The surface that this nanobody covered on its target, a bacterial RNA-binding protein, took in one side of a helix, the loop following it, and neighbouring strands and loops.

Target sequence: MSTTTRNVTLSKQPVELYKILKFEGLCSSGGAAKAAVDGGLVKVNGVVETQKRKQINAGDTVTFANETLLLKLLE

Starting nanobody: QVQLQESGGGLVQAGGSLRLSCAASGRTVSDMIIGWFRQAPGKEREFVAAIFLPVGVTYDADSVKGRFAISRDNAKNTVYLQMNSLKPEDTAVYYCAAVRRLGGEFTESSFDYWGQGTQVTVSS

The two are predicted to dock like this:
Amino acid sequence: MSTTTRNVTLSKQPVELYKILKFEGLCSSGGAAKAAVDGGLVKVNGVVETQKRKQINAGDTVTFANETLLLKLLE
Amino acid sequence: QVQLQESGGGLVQAGGSLRLSCAASGRTVSDMIIGWFRQAPGKEREFVAAIFLPVGVTYDADSVKGRFAISRDNAKNTVYLQMNSLKPEDTAVYYCAAVRRLGGEFTESSFDYWGQGTQVTVSS
């Protein structure tokens, strides 16, 4: 199992988990992003997260689809 | 409420290929995680590959990466396992499995629905 890590810059925080998946192109729609979270396929800070609207801040990591996003604040 | 039907198993020589099919039928199957496990004689069922139907993202066990590919048919709720470069060590009963909510890792206990299994035998 291989996972690539990339930085994602937030212009504001917090941001809902499912929106991060959509905005970063890991899911093509909000519905698909919500399904991924509901399905137990998304981890936040290394732990499975099922709350679609979990608030995500700079310093958090989000893992899905063999990618790990490291969230950073713009400033 | 979900039925899984495997097909495509058989006898093949080492280095050969097979394609397994898993047809899923029943309620709300389009939002499931569907995958394959295998069980060799005297061993536990082990994860092989899975696909998350709503997105199409795939997951592979390291032991089959680069040799096996899981895919789906957009219209038919059918999942395929293309098995290439087969080795005698791949000999097992292959099971299709499905779950709506994965509670952790890709393990036998994480999946709720199971097919009957199809034998794959790889001769040297």
């Amino acid at each position: 199992m291989s996972t690539t890590t990339r930085n994602v810059t937030l212009s504001k925080q917090p941001v809902e988990l499912y929106k991060i998946l959509k905005f970063e192109g890991l899911c093509s729609s909000g519905g698909a992003a919500k399904a991924a979270v509901d399905g137990g396929l998304v981890k936040v800070n290394g732990v499975v997260e099922t709350q679609k609207r979990k608030q995500i801040n700079a310093g958090d990591t989000v893992t899905f689809a063999n990618e790990t996003l490291l969230l950073k604040l713009l400033e | 409420q979900v039925q899984l039907q495997e097909s495509g198993g058989g006898l093949v020589q080492a280095g050969g290929s097979l394609r397994l099919s898993c047809a899923a039928s029943g309620r709300t199957v389009s939002d499931m995680i569907i995958g394959w496990f295998r069980q060799a004689p005297g061993k536990e069922r082990e994860f092989v590959a899975a696909i998350f139907l709503p997105v199409g993202v795939t997951y592979d066990a390291d032991s089959v990466k680069g040799r096996f590919a899981i895919s789906r048919d957009n219209a038919k709720n059918t999942v395929y396992l293309q098995m290439n470069s087969l080795k005698p060590e791949d000999t097992a009963v292959y099971y299709c499995a499905a779950v709506r909510r994965l509670g952790g890792e890709f393990t036998e206990s994480s999946f709720d629905y199971w097919g009957q299994g199809t034998q794959v035998t790889v001769s040297s």

Nothing was measured in the lab: both the structures and the effect of each mutation came from a prediction model. Residues are numbered sequentially along each chain, not by an antibody scheme. All mutations were in the nanobody, and each variant was built on and compared with the baseline, the best design up to that point.

The first variant, V55I, changed a CDR2 valine that rested against Ala32 of the target's helix. By the model, it was more likely to bind, and it became the baseline. Ile55 kept the Ala32 contact, while the nanobody's Tyr59 reached target Ala65 and its Pro54 left Ala35. Isoleucine is valine with one more carbon, which may have filled this nonpolar spot better.

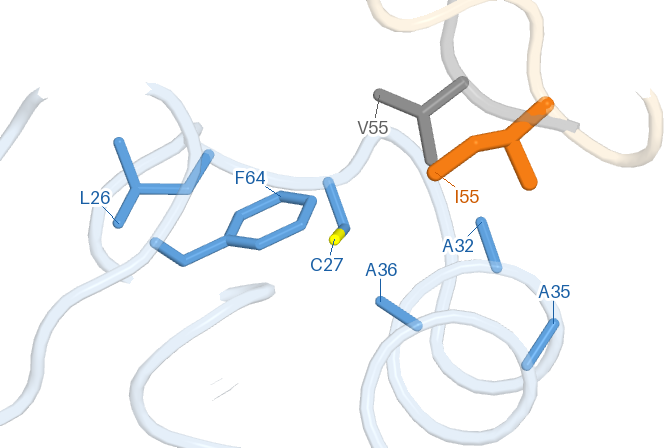
V55I near target Ala32, Ala35 and Ala36, with the old side chain gray, the new one orange and the target's residues blue. Each close-up shows one of several predicted models, with close polar atoms joined by dashes; the description keeps to bonds found in a majority of the models.

In CDR1, I33L altered a residue lying against the target's Leu41. Predicted binding became more likely, and Leu33 was carried forward. The leucine only grazed Leu41, and Tyr59 lost its contact with target Ala65, so the contacts did not explain the gain.

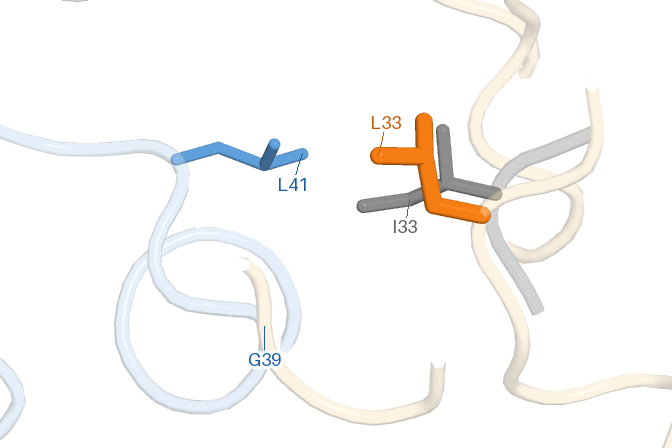
I33L beside target Gly39 and Leu41.

R101Y+G104S changed two CDR3 residues. Arg101 had hydrogen-bonded to the backbone of target Asp38 and lain against Gly39 and Thr50, while Gly104 skimmed Val48. The model judged the pair less likely to bind. Tyr101 touched Gly39, Gly40 and Thr50 but lacked the hydrogen bond, and Ser104 stayed marginal. Losing the arginine's bond or charge was a plausible cause, though the serine could have contributed.

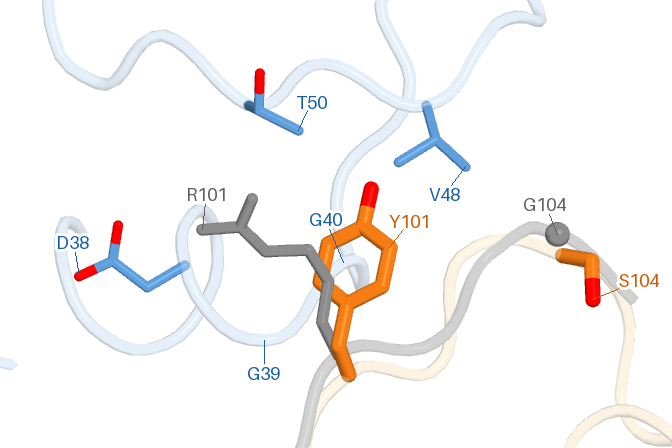
R101Y+G104S with target Asp38, Gly39, Gly40, Val48 and Thr50.

G103M put a long side chain on a CDR3 glycine that had only brushed target Val48. The modelled chance of binding stayed about level, so the baseline stood. Met103 did settle against Val48, suggesting that extra nonpolar contact there was worth little.

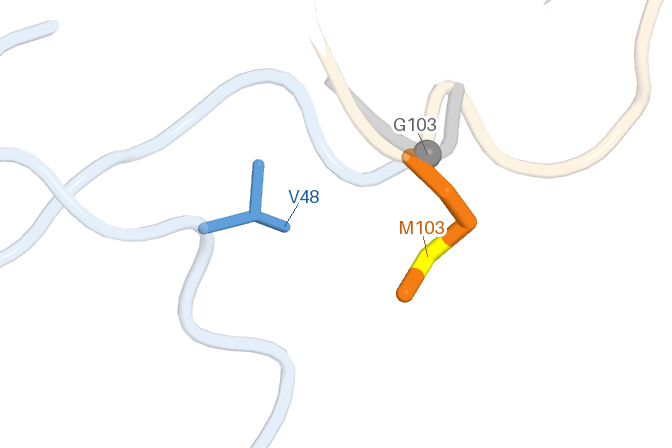
G103M next to target Val48.

Y59D+R101S replaced the CDR2 tyrosine that touched target Met1 and Leu41, along with the arginine at Asp38, Gly39 and Thr50. This variant was far less likely to bind, by the model, which could not place it on the target with confidence. Putting a charge beside nonpolar residues and shortening the arginine could each have hurt.

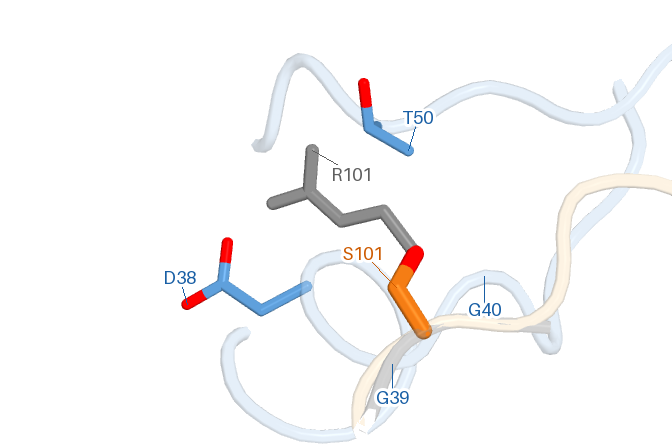
R101S near target Asp38, Gly39, Gly40 and Thr50, with the variant laid onto the earlier design's pose.

R101M+G104A exchanged the same arginine, with its bond to the Asp38 backbone, and the glycine near target Val48. Binding was predicted to be less likely. Met101 preserved the Gly39 and Thr50 contacts, and Ala104 made a backbone hydrogen bond to target Lys43. Methionine has much of arginine's reach without its charged tip, which hinted that the tip mattered, although neither mutation was tried alone.

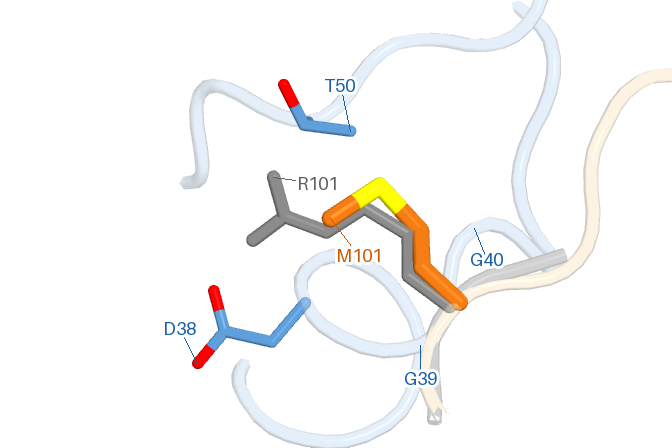
R101M with target Asp38, Gly39, Gly40 and Thr50.

G103R+E105D changed two CDR3 residues that were only just in touch with the baseline's target, Gly103 at Val48 and Glu105 at Lys43. The model rated the variant more likely to bind, and both mutations entered the baseline. Asp105 formed a salt bridge with Lys43, as Glu105 had in the starting design, while Arg103 remained at the fringe of Val48. Leu33 and Tyr59 regained target Leu41 and Ala65, respectively, and Ile55 lost a contact with Phe64. The shorter acid may have held its charge more steadily against the lysine, but the credit belonged to the pair.

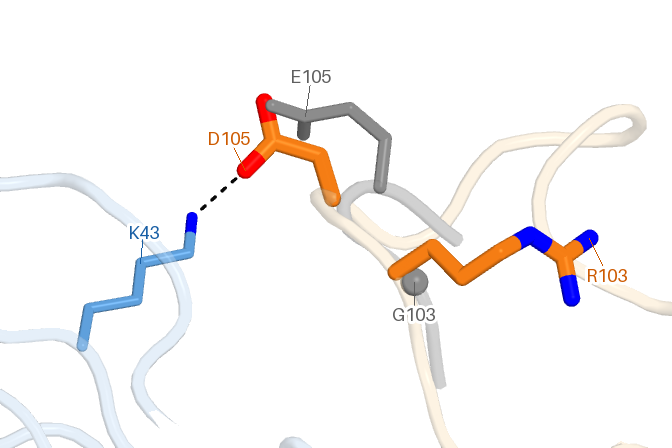
G103R+E105D with target Lys43.

Y59F removed the hydroxyl from the tyrosine lying against target Met1, Leu41 and Ala65. It left the predicted likelihood of binding essentially unchanged, and the tyrosine stayed. Phe59 kept all three contacts, and the framework's Asp62 touched target Met1 and hydrogen-bonded to Ser2, to no evident benefit. The hydroxyl appeared dispensable.

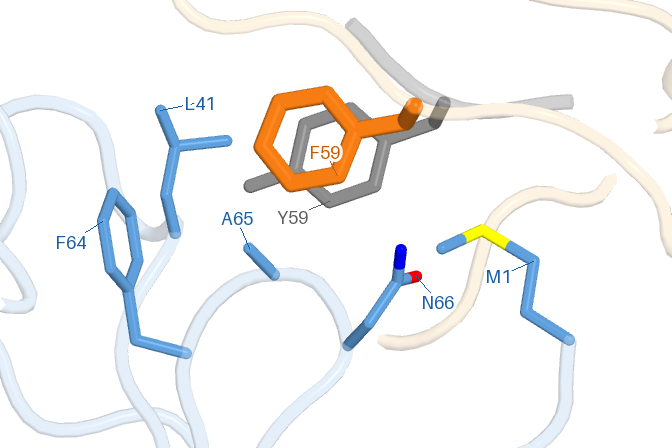
Y59F among target Met1, Leu41, Phe64, Ala65 and Asn66.

Y59T put a small, branched residue in place of that tyrosine and its three contacts. By the model, binding became far less likely. Thr59 reached only Met1, and the nanobody's Leu102 also came away from Leu41. Since phenylalanine had served and threonine had not, a large ring seemed to be needed to span this nonpolar patch.

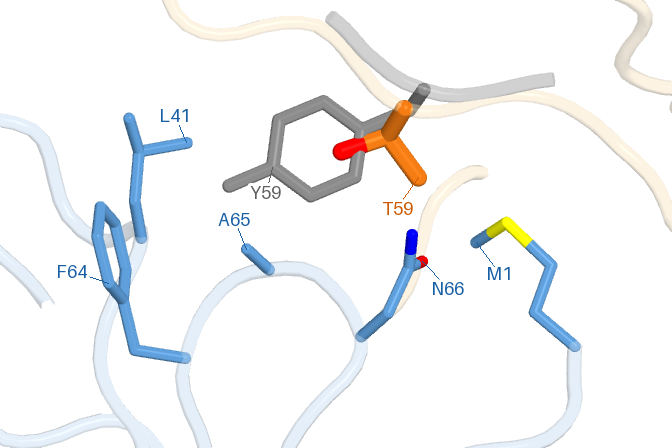
Y59T among target Met1, Leu41, Phe64, Ala65 and Asn66.

R101N changed only the arginine, which in this baseline lay along target Gly39 and Thr50. The variant came out far less likely to bind in the model. Asn101 hydrogen-bonded to the Asp38 backbone but lost both of those contacts. That bond alone was evidently insufficient, just as the contacts had seemed to be with tyrosine and methionine. Arginine probably suited the site by combining length with a positive charge near an acidic helix end.

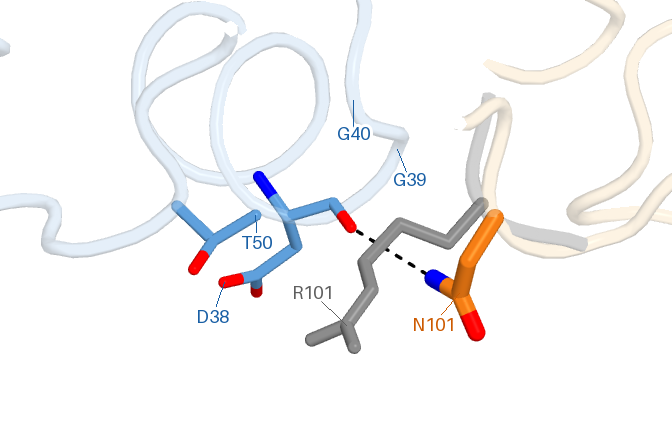
R101N with target Asp38, Gly39, Gly40 and Thr50.

D31K reversed the charge of a CDR1 residue that had no lasting contact with the target. The model found it more likely to bind, making it the new baseline. Lys31 also stayed clear of the target, but the nanobody's Arg100 gained a salt bridge with target Asp38. The effect was presumably indirect: removing a negative charge may have freed Arg100 or eased the approach to Asp38.

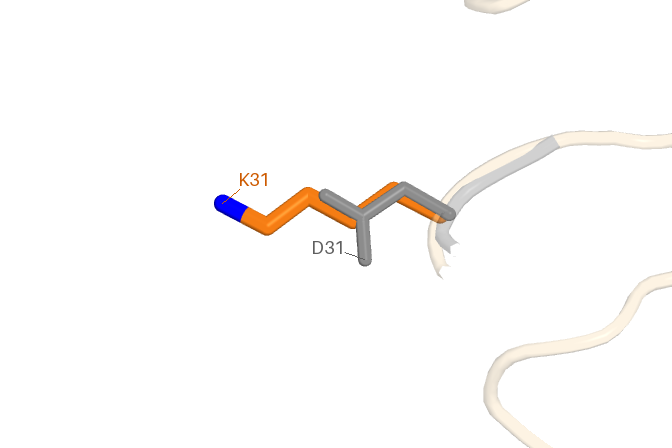
D31K, with no target residue close enough to be drawn.

M32Y+S109G altered a CDR1 and a CDR3 residue, both outside the interface. Binding was about as likely as before, by the model, and neither was kept. The new residues did not engage the target either, and Arg101 slipped off target Thr50 without apparent cost.

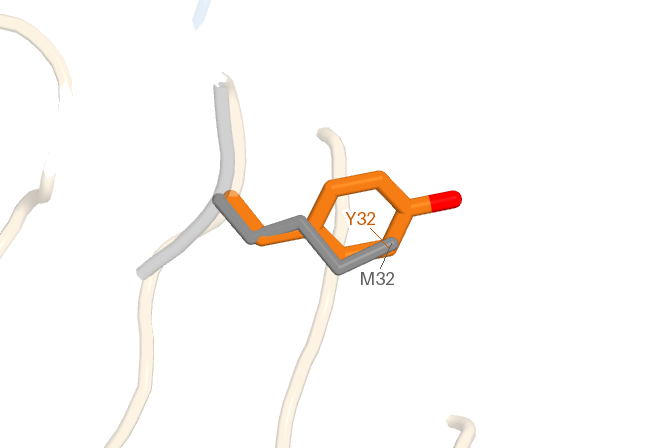
M32Y, with no target residue near enough to show.

T107I+S109G involved two CDR3 residues that made no regular contact with the target. The predicted odds of binding hardly moved, and the baseline remained. Ile107 and Gly109 likewise found no partner, so the added nonpolar surface probably had nothing to cover.

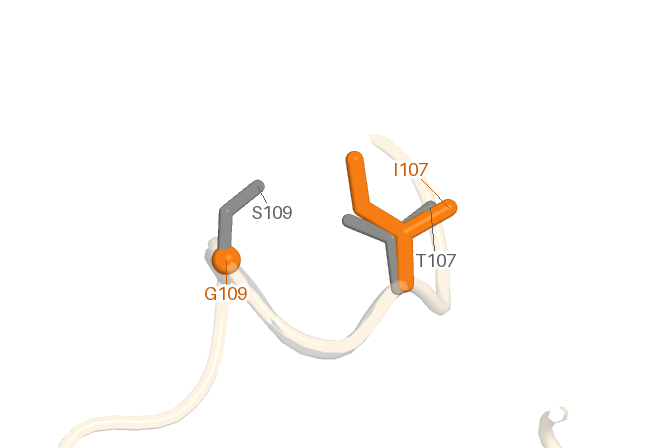
T107I+S109G, with no target residue within drawing range.

S109G was then made alone, at the same noncontacting serine. The model saw no real difference, and the serine was retained. Gly109 stayed off the target. This also suggested that the glycine had not been masking an effect of M32Y or T107I.

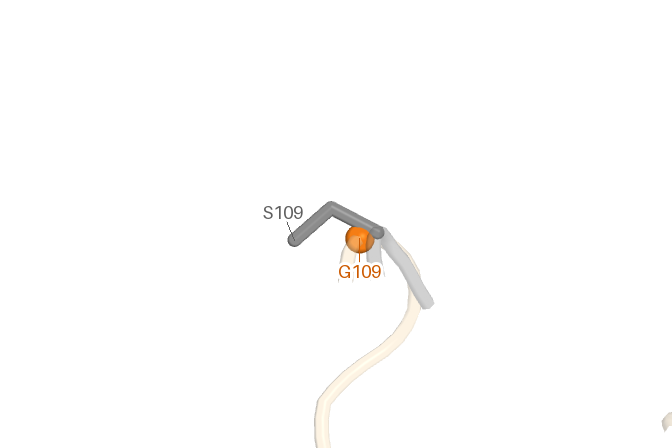
S109G, with no target residue close enough to appear.

M32F placed an aromatic ring at the CDR1 methionine, which had sat away from the target. The variant was neither more nor less likely to bind, by the model, and was not adopted. Phe32 made no stable contact, while Arg101 traded its contact with target Thr50 for closer packing against Asp38. Like tyrosine, phenylalanine seemed to be merely tolerated here.

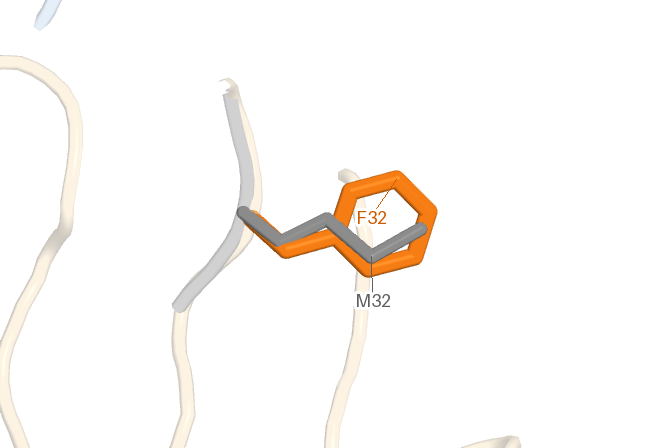
M32F, with no target residue near enough to be included.

V57F+R101H enlarged a CDR2 valine touching target Phe64 and replaced Arg101, which by now made both a backbone hydrogen bond and a salt bridge with Asp38 while lying against Gly39 and Thr50. The model made this variant far less likely to bind. His101 kept the hydrogen bond and touched Asp38, but lost the salt bridge and the other two contacts. Phe57 added target Ala65, while Leu33 left Leu41 and Tyr59 left Ala65. A shorter, mostly neutral residue at 101 fitted the earlier losses, though crowding by Phe57 could also have played a part.

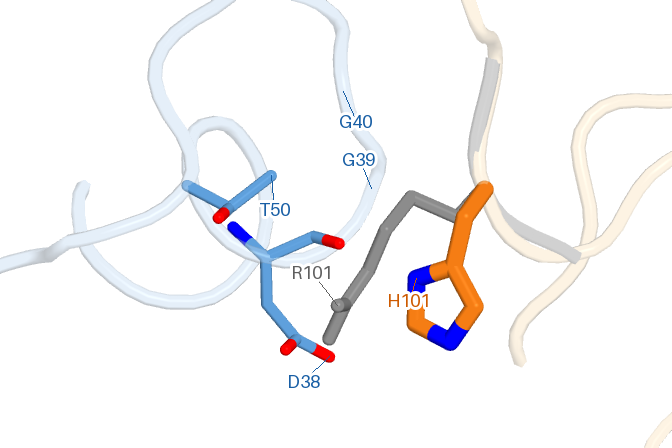
R101H with target Asp38, Gly39, Gly40 and Thr50.

The best design overall carried D31K+I33L+V55I+G103R+E105D. By the model, it was far more likely to bind than the starting nanobody, and its interface was predicted with confidence.

Final nanobody: QVQLQESGGGLVQAGGSLRLSCAASGRTVSKMLIGWFRQAPGKEREFVAAIFLPIGVTYDADSVKGRFAISRDNAKNTVYLQMNSLKPEDTAVYYCAAVRRLRGDFTESSFDYWGQGTQVTVSS

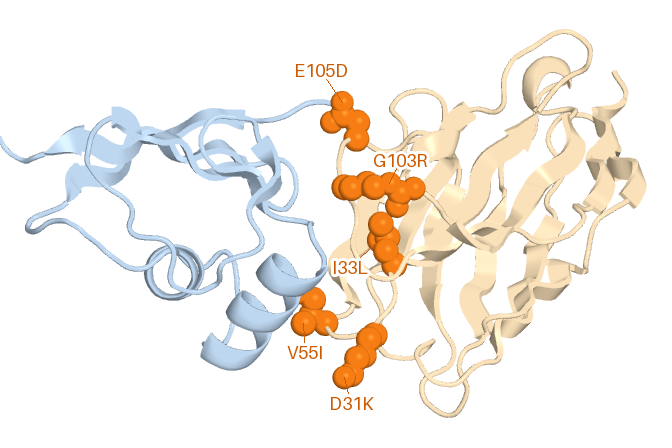
The whole final complex, with the target pale blue, the nanobody pale orange and the side chains that differ from the start as orange spheres.

The predictions favored a nonpolar centre bordered by matched charges. The nanobody's Leu33, Phe52, Tyr59 and Leu102 gathered around target Leu41, with Leu102 also pairing its backbone with Gly39. Ile55 covered target Ala32, Val57 met Phe64, and Phe47, Asp62 and Phe106 joined Tyr59 at Met1. Position 59 called for an aromatic ring, either tyrosine or phenylalanine, while isoleucine was preferred to valine at 55 and leucine to isoleucine at 33.

At the border, the model favored Arg100 and Arg101 facing target Asp38, Asp105 (introduced with Arg103) facing Lys43, and lysine over aspartate at nanobody position 31. It argued against a small polar residue at 59 and against replacing Arg101, since every variant lacking that arginine fared worse. Added bulk at 32 or 107, methionine at 103 and glycine at 109 brought no predicted gain.